# Designing a minibinder against a TIGR02646 family protein

The target is a TIGR02646 family protein from Bacillales. The site is a largely hydrophobic stretch of strands and proline-rich loops, flanked by helices.

Target sequence: MITLKKIDQPQILKDKSEEWKNDLLDYINKGEKPPESIVGRYRHKEIKEALKKETHHKCAYCESKITHIDFGHIEHIVPKSIIHEKTYDWQNLTLACGTCNTNKGTYYDKTMPLLNPYKDKPENEIIFLGPVPMPRPGSNIGIITIKKLKLNRPELLERRKELIDKIMPLLHLYEQTTNDSLRIQLYEDIIEYTKPDKEYSSMVKGVLDQLKITS

Starting binder, 72 residues: MYKEKIKEIRKAFADGDKNAFEKFVDLIIEVQMEGPSNNKAAKEVLKEIIKIASSYDKVFKIIKDNFIKLFK

Predicted structure:
């Protein structure tokens, strides 16, 4: 999980978010179930495209790439079923893979919050031990985030190990080479994997820190 | 108490259990939750299961010597 920044609100939300909220709340205040045509307005294409951009085409939680094969889900940081007023709030929207979205479900607990990558610093709560995210000592946010989202699930662990296996030959060459020009090139190739737009970049940063390979 | 759970984790790694690393993290979380400031106990548990994992995983073989940083 990496720190994220909200980009400018997409035009559709600037134009419609207040109207959409009022329409939803009219049903809720009458004790009526709002129709999916009202609730599902947050799934507008402009909103999803903006969320893909700000998350670097990755799940906000596990950093798996969101591709045309994996559609990703618009994730309510505060669940829309808990606080209806936040259903169309840009600050409450992010992008998650199907598995992280399902595992989170409607979890909301102010005393044991999930890590919010827009407000928290993930590196203060979670440390990667190779491919394995662990809570930092004393981090309740780290514990609940890892457990609730199941960030050590086997399929995710396998994808992280595959990336490490891809990088490992570069790390071995970097350790062995004494040629200054080759060593610089290997370093630049390795550090590329720590960029925000790279899959599992927080894990790679953790591995490089543990191997004392720093910028 | 932790010795028995460490044996279960060793068996999970030896058996190729897909959930071995999840069991590893669950034990660390359990140690951290049992009392205020269990950092020493968590460090000893972590050292032992990193030693086990390094027998079965090449990334852990590389990082095993950096244990101290994991508790900061």
């Amino acid at each position: 999980m990496i720190t994220l920044k909200k980009i400018d609100q997409p035009q559709i939300l600037k134009d419609k978010s207040e109207e959409w909220k009022n329409d939803l709340l009219d049903y809720i205040n009458k004790g009526e179930k709002p129709p999916e045509s009202i609730v599902g307005r947050y799934r507008h294409k402009e909103i999803k495209e903006a969320l893909k951009k700000e998350t670097h085409h990755k799940c906000a939680y596990c950093e798996s790439k969101i591709t045309h094969i994996d559609f990703g889900h618009i994730e309510h940081i505060v669940p829309k079923s808990i606080i209806h007023e936040k259903t169309y709030d840009w600050q409450n929207l992010t992008l998650a893979c199907g598995t992280c979205n399902t595992n989170k479900g409607t979890y909301y607990d102010k005393t044991m919050p999930l890590l919010n990558p827009y407000k928290d610093k993930p590196e203060n709560e979670i440390i990667f031990l190779g491919p394995v995210p662990m809570p930092r000592p004393g981090s309740n946010i780290g514990i609940i985030t890892i457990k609730k989202l199941k960030l050590n699930r086997p399929e995710l662990l396998e994808r992280r190990k595959e990336l490490i296996d891809k990088i490992m030959p570069l790390l071995h060459l970097y350790e062995q080479t004494t040629n200054d020009s080759l060593r610089i090139q290997l370093y630049e190739d390795i550090i590329e994997y720590t960029k925000p737009d790279k899959e599992y970049s927080s894990m790679v940063k953790g591995v490089l820190d543990q191997l004392k390979i720093t910028s | 108490m932790y010795k028995e759970k460490i044996k279960e984790i060793r068996k999970a790694f030896a058996d190729g259990d897909k959930n071995a690393f999840e069991k590893f993290v669950d034990l660390i979380i359990e140690v951290q939750m049992e009392g205020p400031s269990n950092n020493k106990a968590a460090k000893e548990v972590l050292k032992e299961i990193i030693k086990i994992a390094s027998s079965y995983d090449k990334v852990f073989k590389i990082i095993k010597d950096n244990f101290i940083k994991l508790f900061k």

Residues numbered above 100 below are the target's, and the rest are the binder's. Initially, binder helix 2 lies across Val132, Met134, Pro135 and Ile143, while helix 4 meets Ile127, Leu129, Ile164 and Met168. Nothing here is measured; every structure and outcome is predicted. Each round applies several swaps to the incumbent, the best design so far.

## Helix 2 and the central strands

Round 1 is D26T + I28M + I29Y + I62V. Against the incumbent, this variant loses on predicted affinity. Thr26 gives up the salt bridge from Asp26 to Lys147, and Tyr29 leaves Ile143 and Lys147 for Ile146 and a hydrogen bond to Asn152. Met28 adds Leu129, and Val62 keeps Met168. Losing hold of Ile143 and Lys147 may outweigh the gains.

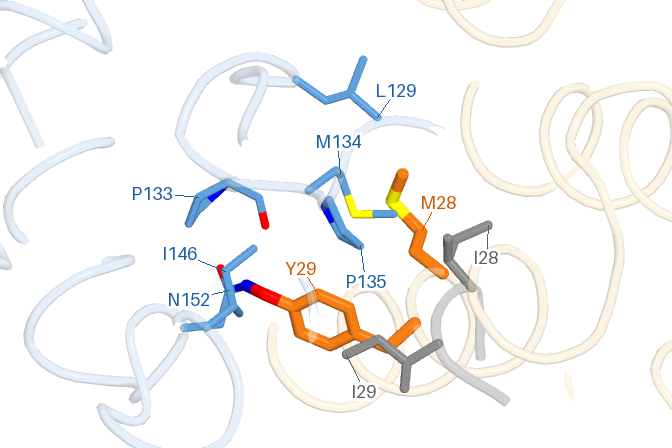
I29Y and I28M near target Leu129, Met134, Pro135, Ile146 and Asn152, with the old binder overlaid on the new pose, old side chains gray, new ones orange and target residues blue. In every panel, a dashed line is a polar contact in that particular model; the text counts only contacts that most of the models share.

In round 2, N19S + Q32S + L46A + L70I is predicted to weaken binding greatly. The variant cannot be placed reliably, so its contacts are unknown. Beforehand, Leu70 rests on Ile127, while Asn19 and Gln32 graze target prolines. Leu46, in helix 3, has no steady target contact, so shrinking it may instead harm the binder's fold.

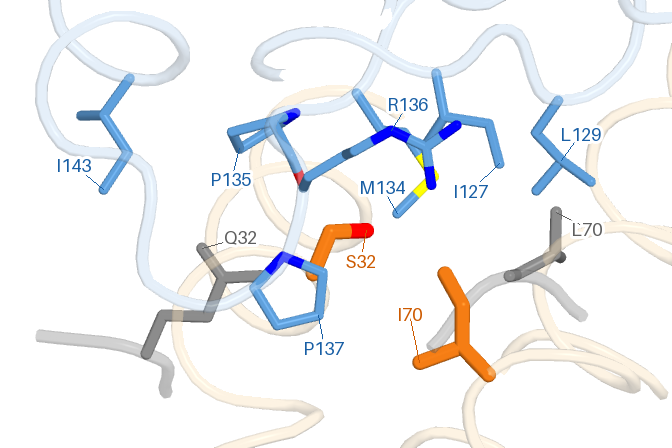
L70I and Q32S, overlaid on the earlier pose, near target Ile127, Pro135 and Pro137.

Round 3 tries N19H + F24L + Q32R + F60Y, and the computed effect on binding is detrimental. His19 settles on Pro154, Arg32 hydrogen-bonds to the backbone of Pro135 and Arg136, and Tyr60 meets Pro131 and Val132. Leu24 loses only a light touch on Met134, so the contacts don't explain the result.

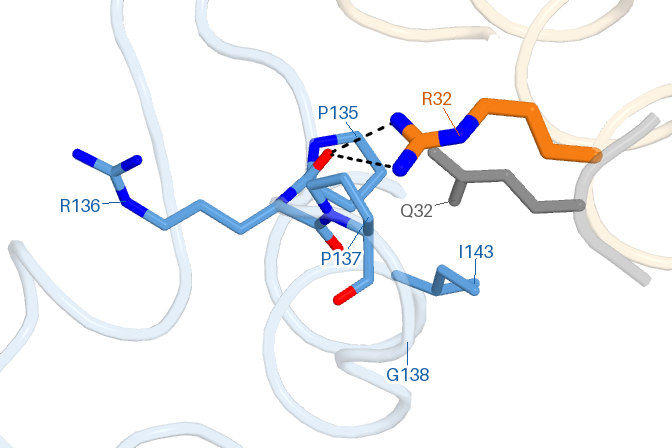
Q32R beside target Pro135, Arg136 and Pro137.

## Helix 4 and the surface around Leu129

Round 4 compares V59L + F60L + F67Y with the incumbent, and the prediction comes back far better. Where Val59 reaches just Ile164, the longer Leu59 also meets Gly130, Val207 and Leu211. Leu60 sits against Leu129, which Phe60 only brushes. Phe67 has no lasting contact, but Tyr67 covers Ile127, Leu129 and Met134 and hydrogen-bonds to the Pro135 backbone. Fuller hydrophobic burial and a hydroxyl anchoring the ring are plausible reasons, though no swap is isolated. All three carry forward.

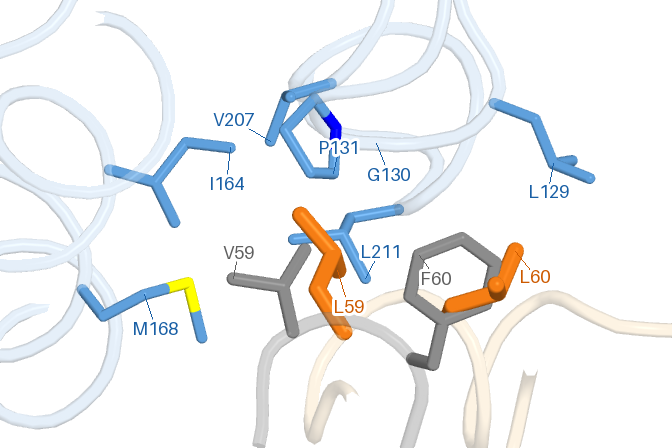
V59L and F60L among target Leu129, Gly130, Ile164, Val207 and Leu211.

## The target helix around Ile143

The round 5 variant, N19D + I29M + E34N, is one to drop: it is expected to bind far worse. Met29 keeps the partners of Ile29 and adds Ile146, while the salt bridge from Asp26 to Lys147 disappears. Position 19 still skims Pro154, and position 34 stays off the target. These modest changes don't readily explain so large a loss.

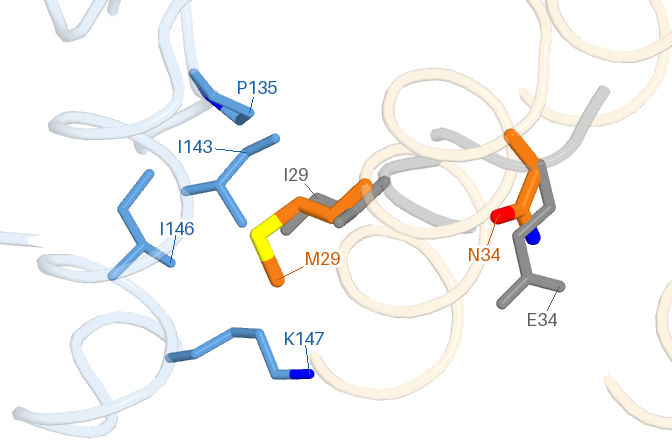
I29M and E34N, with target Pro135, Ile143, Ile146 and Lys147.

Round 6 sets I29M + G35Y + I62E + I63A against the incumbent: predicted advantage to the variant. The flexible Met29 again adds Ile146 and the salt bridge again goes, so neither change is necessarily harmful. Ala63 retains Leu129 and Gln210 despite its size, Glu62 remains peripheral, and Tyr35 makes no steady contact. Elsewhere, Ser37 gains Pro137, Leu60 shifts from Leu129 to Val132, and Leu59 releases Leu211. The credit belongs to the set, and all four swaps join the incumbent.

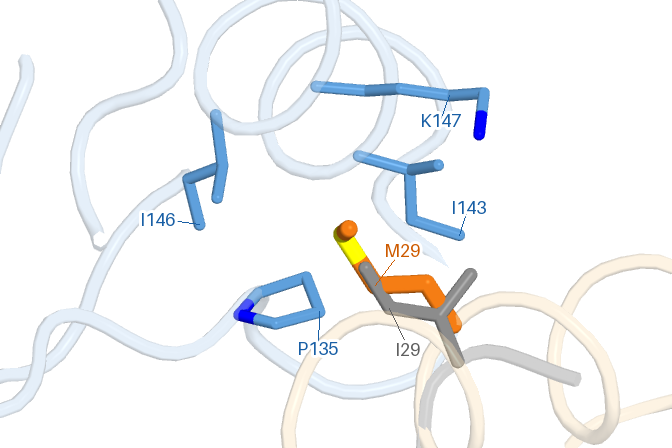
I29M against target Pro135, Ile143, Ile146 and Lys147.

## Both binder helices and the interface rim

Round 7 is D57A + A63P + Y67F, which loses heavily to the incumbent on predicted affinity. No trustworthy pose emerges. Phe67 lacks the hydroxyl that presumably bonds Tyr67 to Pro135, Pro63 probably distorts helix 4 where it meets Leu129 and Gln210, and Ala57 shortens a side chain resting on Pro131. Any of these could contribute.

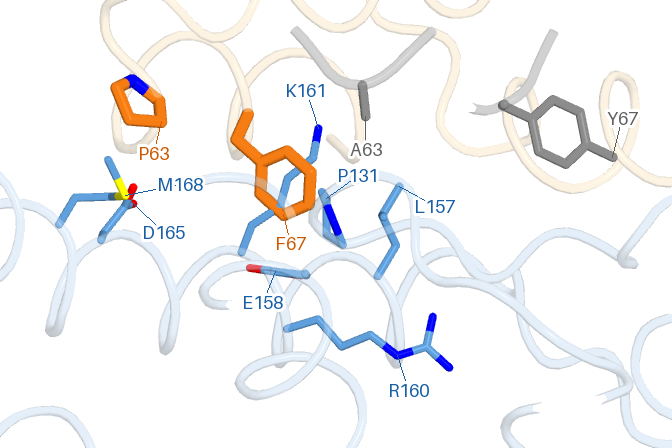
Y67F and A63P, overlaid on the earlier pose, with target Pro131, Leu157, Lys161 and Met168.

In round 8, I28G + M29Y + A63Q + L70K sharply weakens modelled binding. With the placement uncertain, only the old contacts offer clues. Gly28 removes the side chain lying on Met134 and may loosen helix 2. Tyr29 puts a rigid ring where methionine fits against Ile143, Gln63 adds bulk by Leu129, and Lys70 replaces a hydrophobic partner of Pro137 with a charged one.

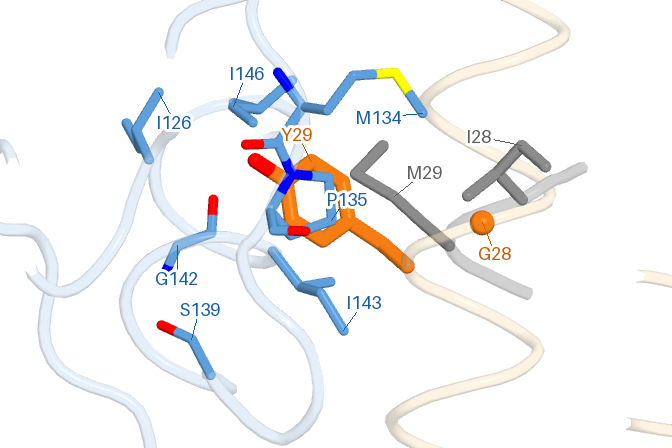
M29Y and I28G, overlaid on the earlier pose, near target Met134, Pro135, Ile143 and Ile146.

Round 9 brings F21Q + E22D + L59R + E62H, with a strongly detrimental predicted effect. Arg59 forms a salt bridge with Asp165, but sits near the like charge of Lys161 and abandons Gly130, Met168 and Val207. Gln21 trades Val132 for a hydrogen bond to Lys161, and the shorter Asp22 hardly reaches Asn152. Although His62 picks up Met168 and Leu211, the new polar pairs seem poor compensation for the lost packing.

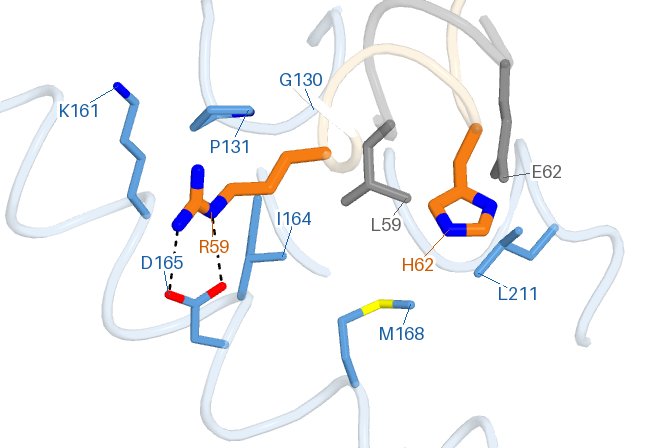
L59R and E62H among target Lys161, Ile164, Asp165, Met168 and Leu211.

Round 10 compares N19D + K51D + S55K with the incumbent, and the prediction comes back about equivalent. Asp19 grazes Pro154 as asparagine does, and positions 51 and 55, in helix 3, stay clear of the target. The incumbent stands. Since N19D and I29M are each tolerated in other company, suspicion for round 5 falls on E34N or the combination.

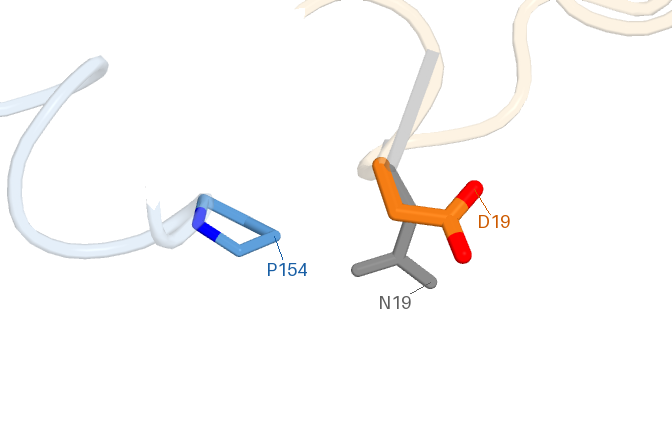
N19D beside target Pro154.

The round 11 variant, Q32V + D57H + K58Q + L70K, is a discard, expected to bind far worse. It has no dependable pose. In the incumbent, Gln32 skirts the Pro137 loop, Asp57 leans on Pro131, Leu70 covers Pro137, and Lys58 has no steady partner. L70K also appears in round 8, which suggests, without proving, that charge is unwelcome there.

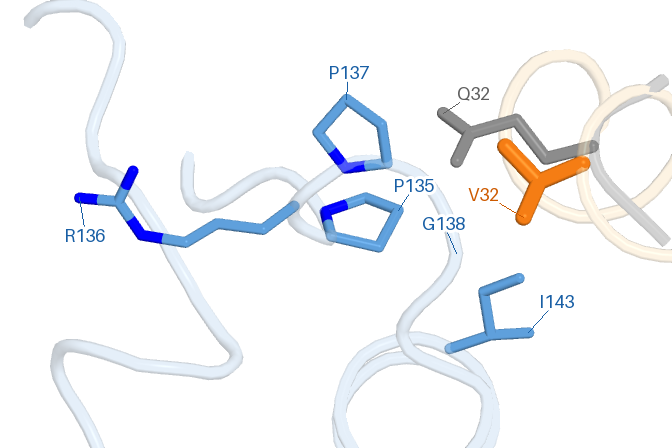
Q32V, overlaid on the earlier pose, near target Pro135, Pro137 and Ile143.

## The patch around Ile164 and Met168

Round 12 sets L59T + E62M + A63R against the incumbent: a large predicted advantage to the incumbent. The small, polar Thr59 touches only Pro131, giving up leucine's hold on Gly130, Ile164, Met168 and Val207. Met62 merely brushes Met168, and Arg63 keeps Leu129 but loses Gln210. Asp57 regains a salt bridge to Lys161, apparently too little to offset the uncovered hydrophobic patch.

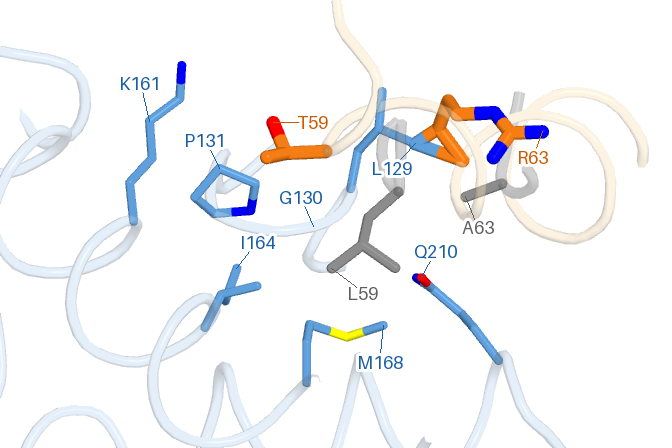
L59T and A63R among target Leu129, Pro131, Ile164, Met168 and Gln210.

Round 13 is M29Y + L59F + E62K + L70M. Against the incumbent, it loses badly on computed affinity. Phe59 gains a backbone hydrogen bond to Gln210 but misses Met168, and Tyr29 exchanges Pro135 and Ile146 for Ile144. Lys62 stays marginal and Met70 keeps Pro137. The Asp26 salt bridge returns, yet Val25 and Ile28 both leave Met134, suggesting that the larger rings shift the binder's seating.

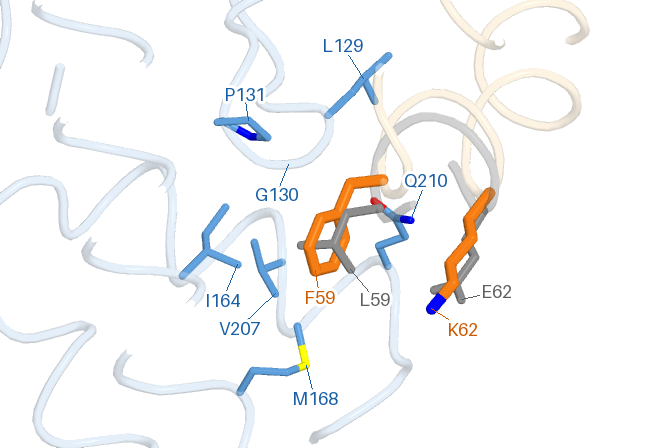
L59F and E62K near target Gly130, Ile164, Met168, Val207 and Gln210.

## Met134 and the Pro137 loop

In round 14, L60W + E62F + Y67L + L70Y is predicted to weaken binding severely. Leu67 keeps only Leu129, losing Ile127, Met134 and the hydrogen bond to Pro135, and Phe24 also comes off Met134. Trp60 holds Val132, Phe62 engages Leu211 and Tyr70 adds Ile127, but aromatic bulk elsewhere does not appear to replace Tyr67.

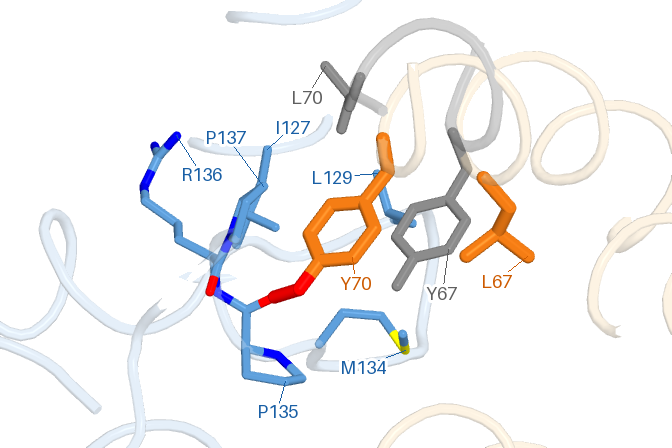
L70Y and Y67L near target Ile127, Leu129, Met134 and Pro137, with the old binder overlaid on the new pose.

Round 15 tries F24A + Q32D + M33V, and the modelled effect on binding is very unfavorable. Ala24 loses the phenylalanine's contact with Met134, and Ser37 leaves Pro137. Asp32 gains Ile143 and a hydrogen bond to the Gly138 backbone, while Val33 keeps Ile143. Removing the ring may leave a cavity at the interface or within the binder.

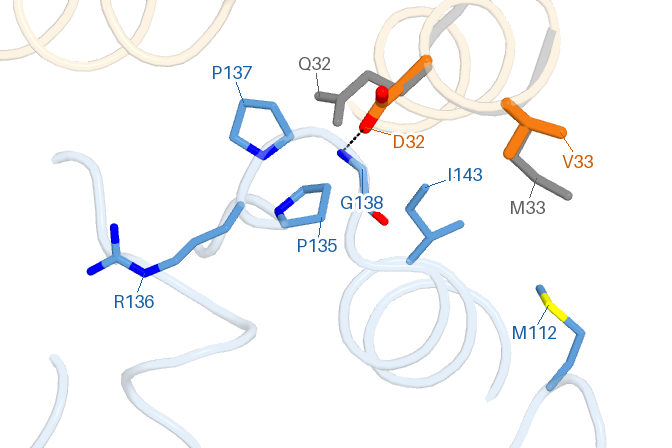
Q32D and M33V beside target Pro137, Gly138 and Ile143.

Round 16 compares I28L + M29W + L60I + E62T with the incumbent, and the prediction comes back far worse. Trp29 leaves Ile143 and Lys147 for Asn152, much as tyrosine does in round 1, while Lys18, Glu22 and Phe24 lose their target partners. Leu28 keeps Met134, Ile60 moves from Val132 to Leu129, and Thr62 closes on Gln210 and Leu211. The bulky indole may be displacing helix 2.

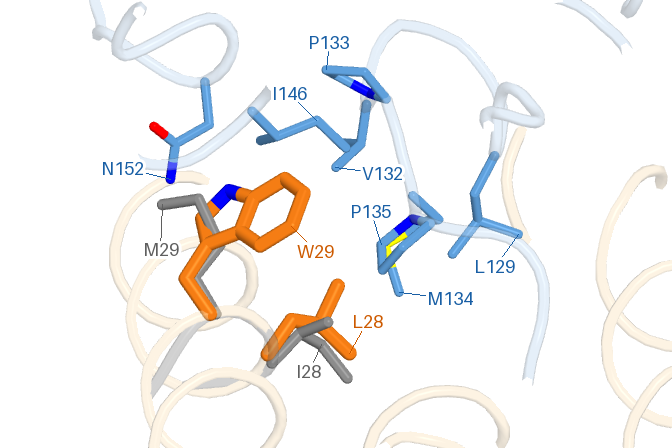
M29W and I28L near target Met134, Pro135, Ile146 and Asn152, with the old binder overlaid on the new pose.

## The whole interface

The best design is the round 6 variant, carrying I29M + G35Y + V59L + F60L + I62E + I63A + F67Y. It is predicted to bind far better than the start, with a confidently modelled interface.

Final sequence: MYKEKIKEIRKAFADGDKNAFEKFVDLIMEVQMEYPSNNKAAKEVLKEIIKIASSYDKLLKEAKDNYIKLFK

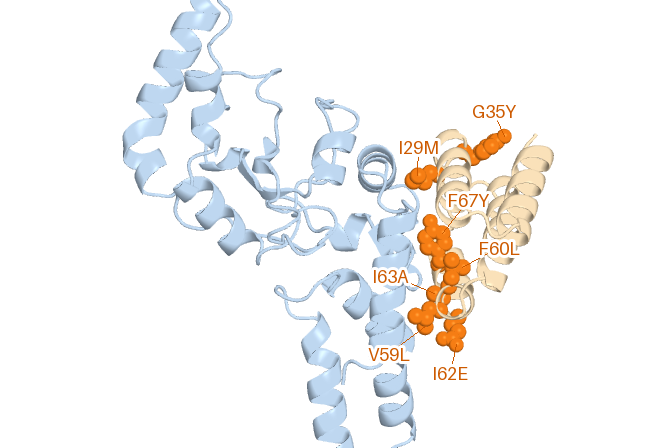
The final complex, with the target pale blue, the binder pale orange and side chains that differ from the start as orange spheres.

The predictions favor a closely fitted hydrophobic face across binder helices 2 and 4, though grouped swaps make each preference an inference. On helix 4, they favor leucine at 59 for Ile164, Met168 and Val207, and tyrosine at 67 to cover the strands and bond to the Pro135 backbone. Leu60 on Val132 and Leu70 on Pro137 support these, and alanine suffices at 63. On helix 2, they favor Phe21 against Val132 and Leu157, Phe24, Val25 and Ile28 around Met134, and a nonaromatic hydrophobic residue such as methionine at 29 against Ile143.

The predictions disfavor sets that put rings at 29, polar or aromatic residues at 59, or lysine at 70, along with those that remove Tyr67, shrink Phe24, or place glycine or proline within the contact helices. Extra hydrogen bonds and salt bridges do not rescue predicted binding when that central packing is lost.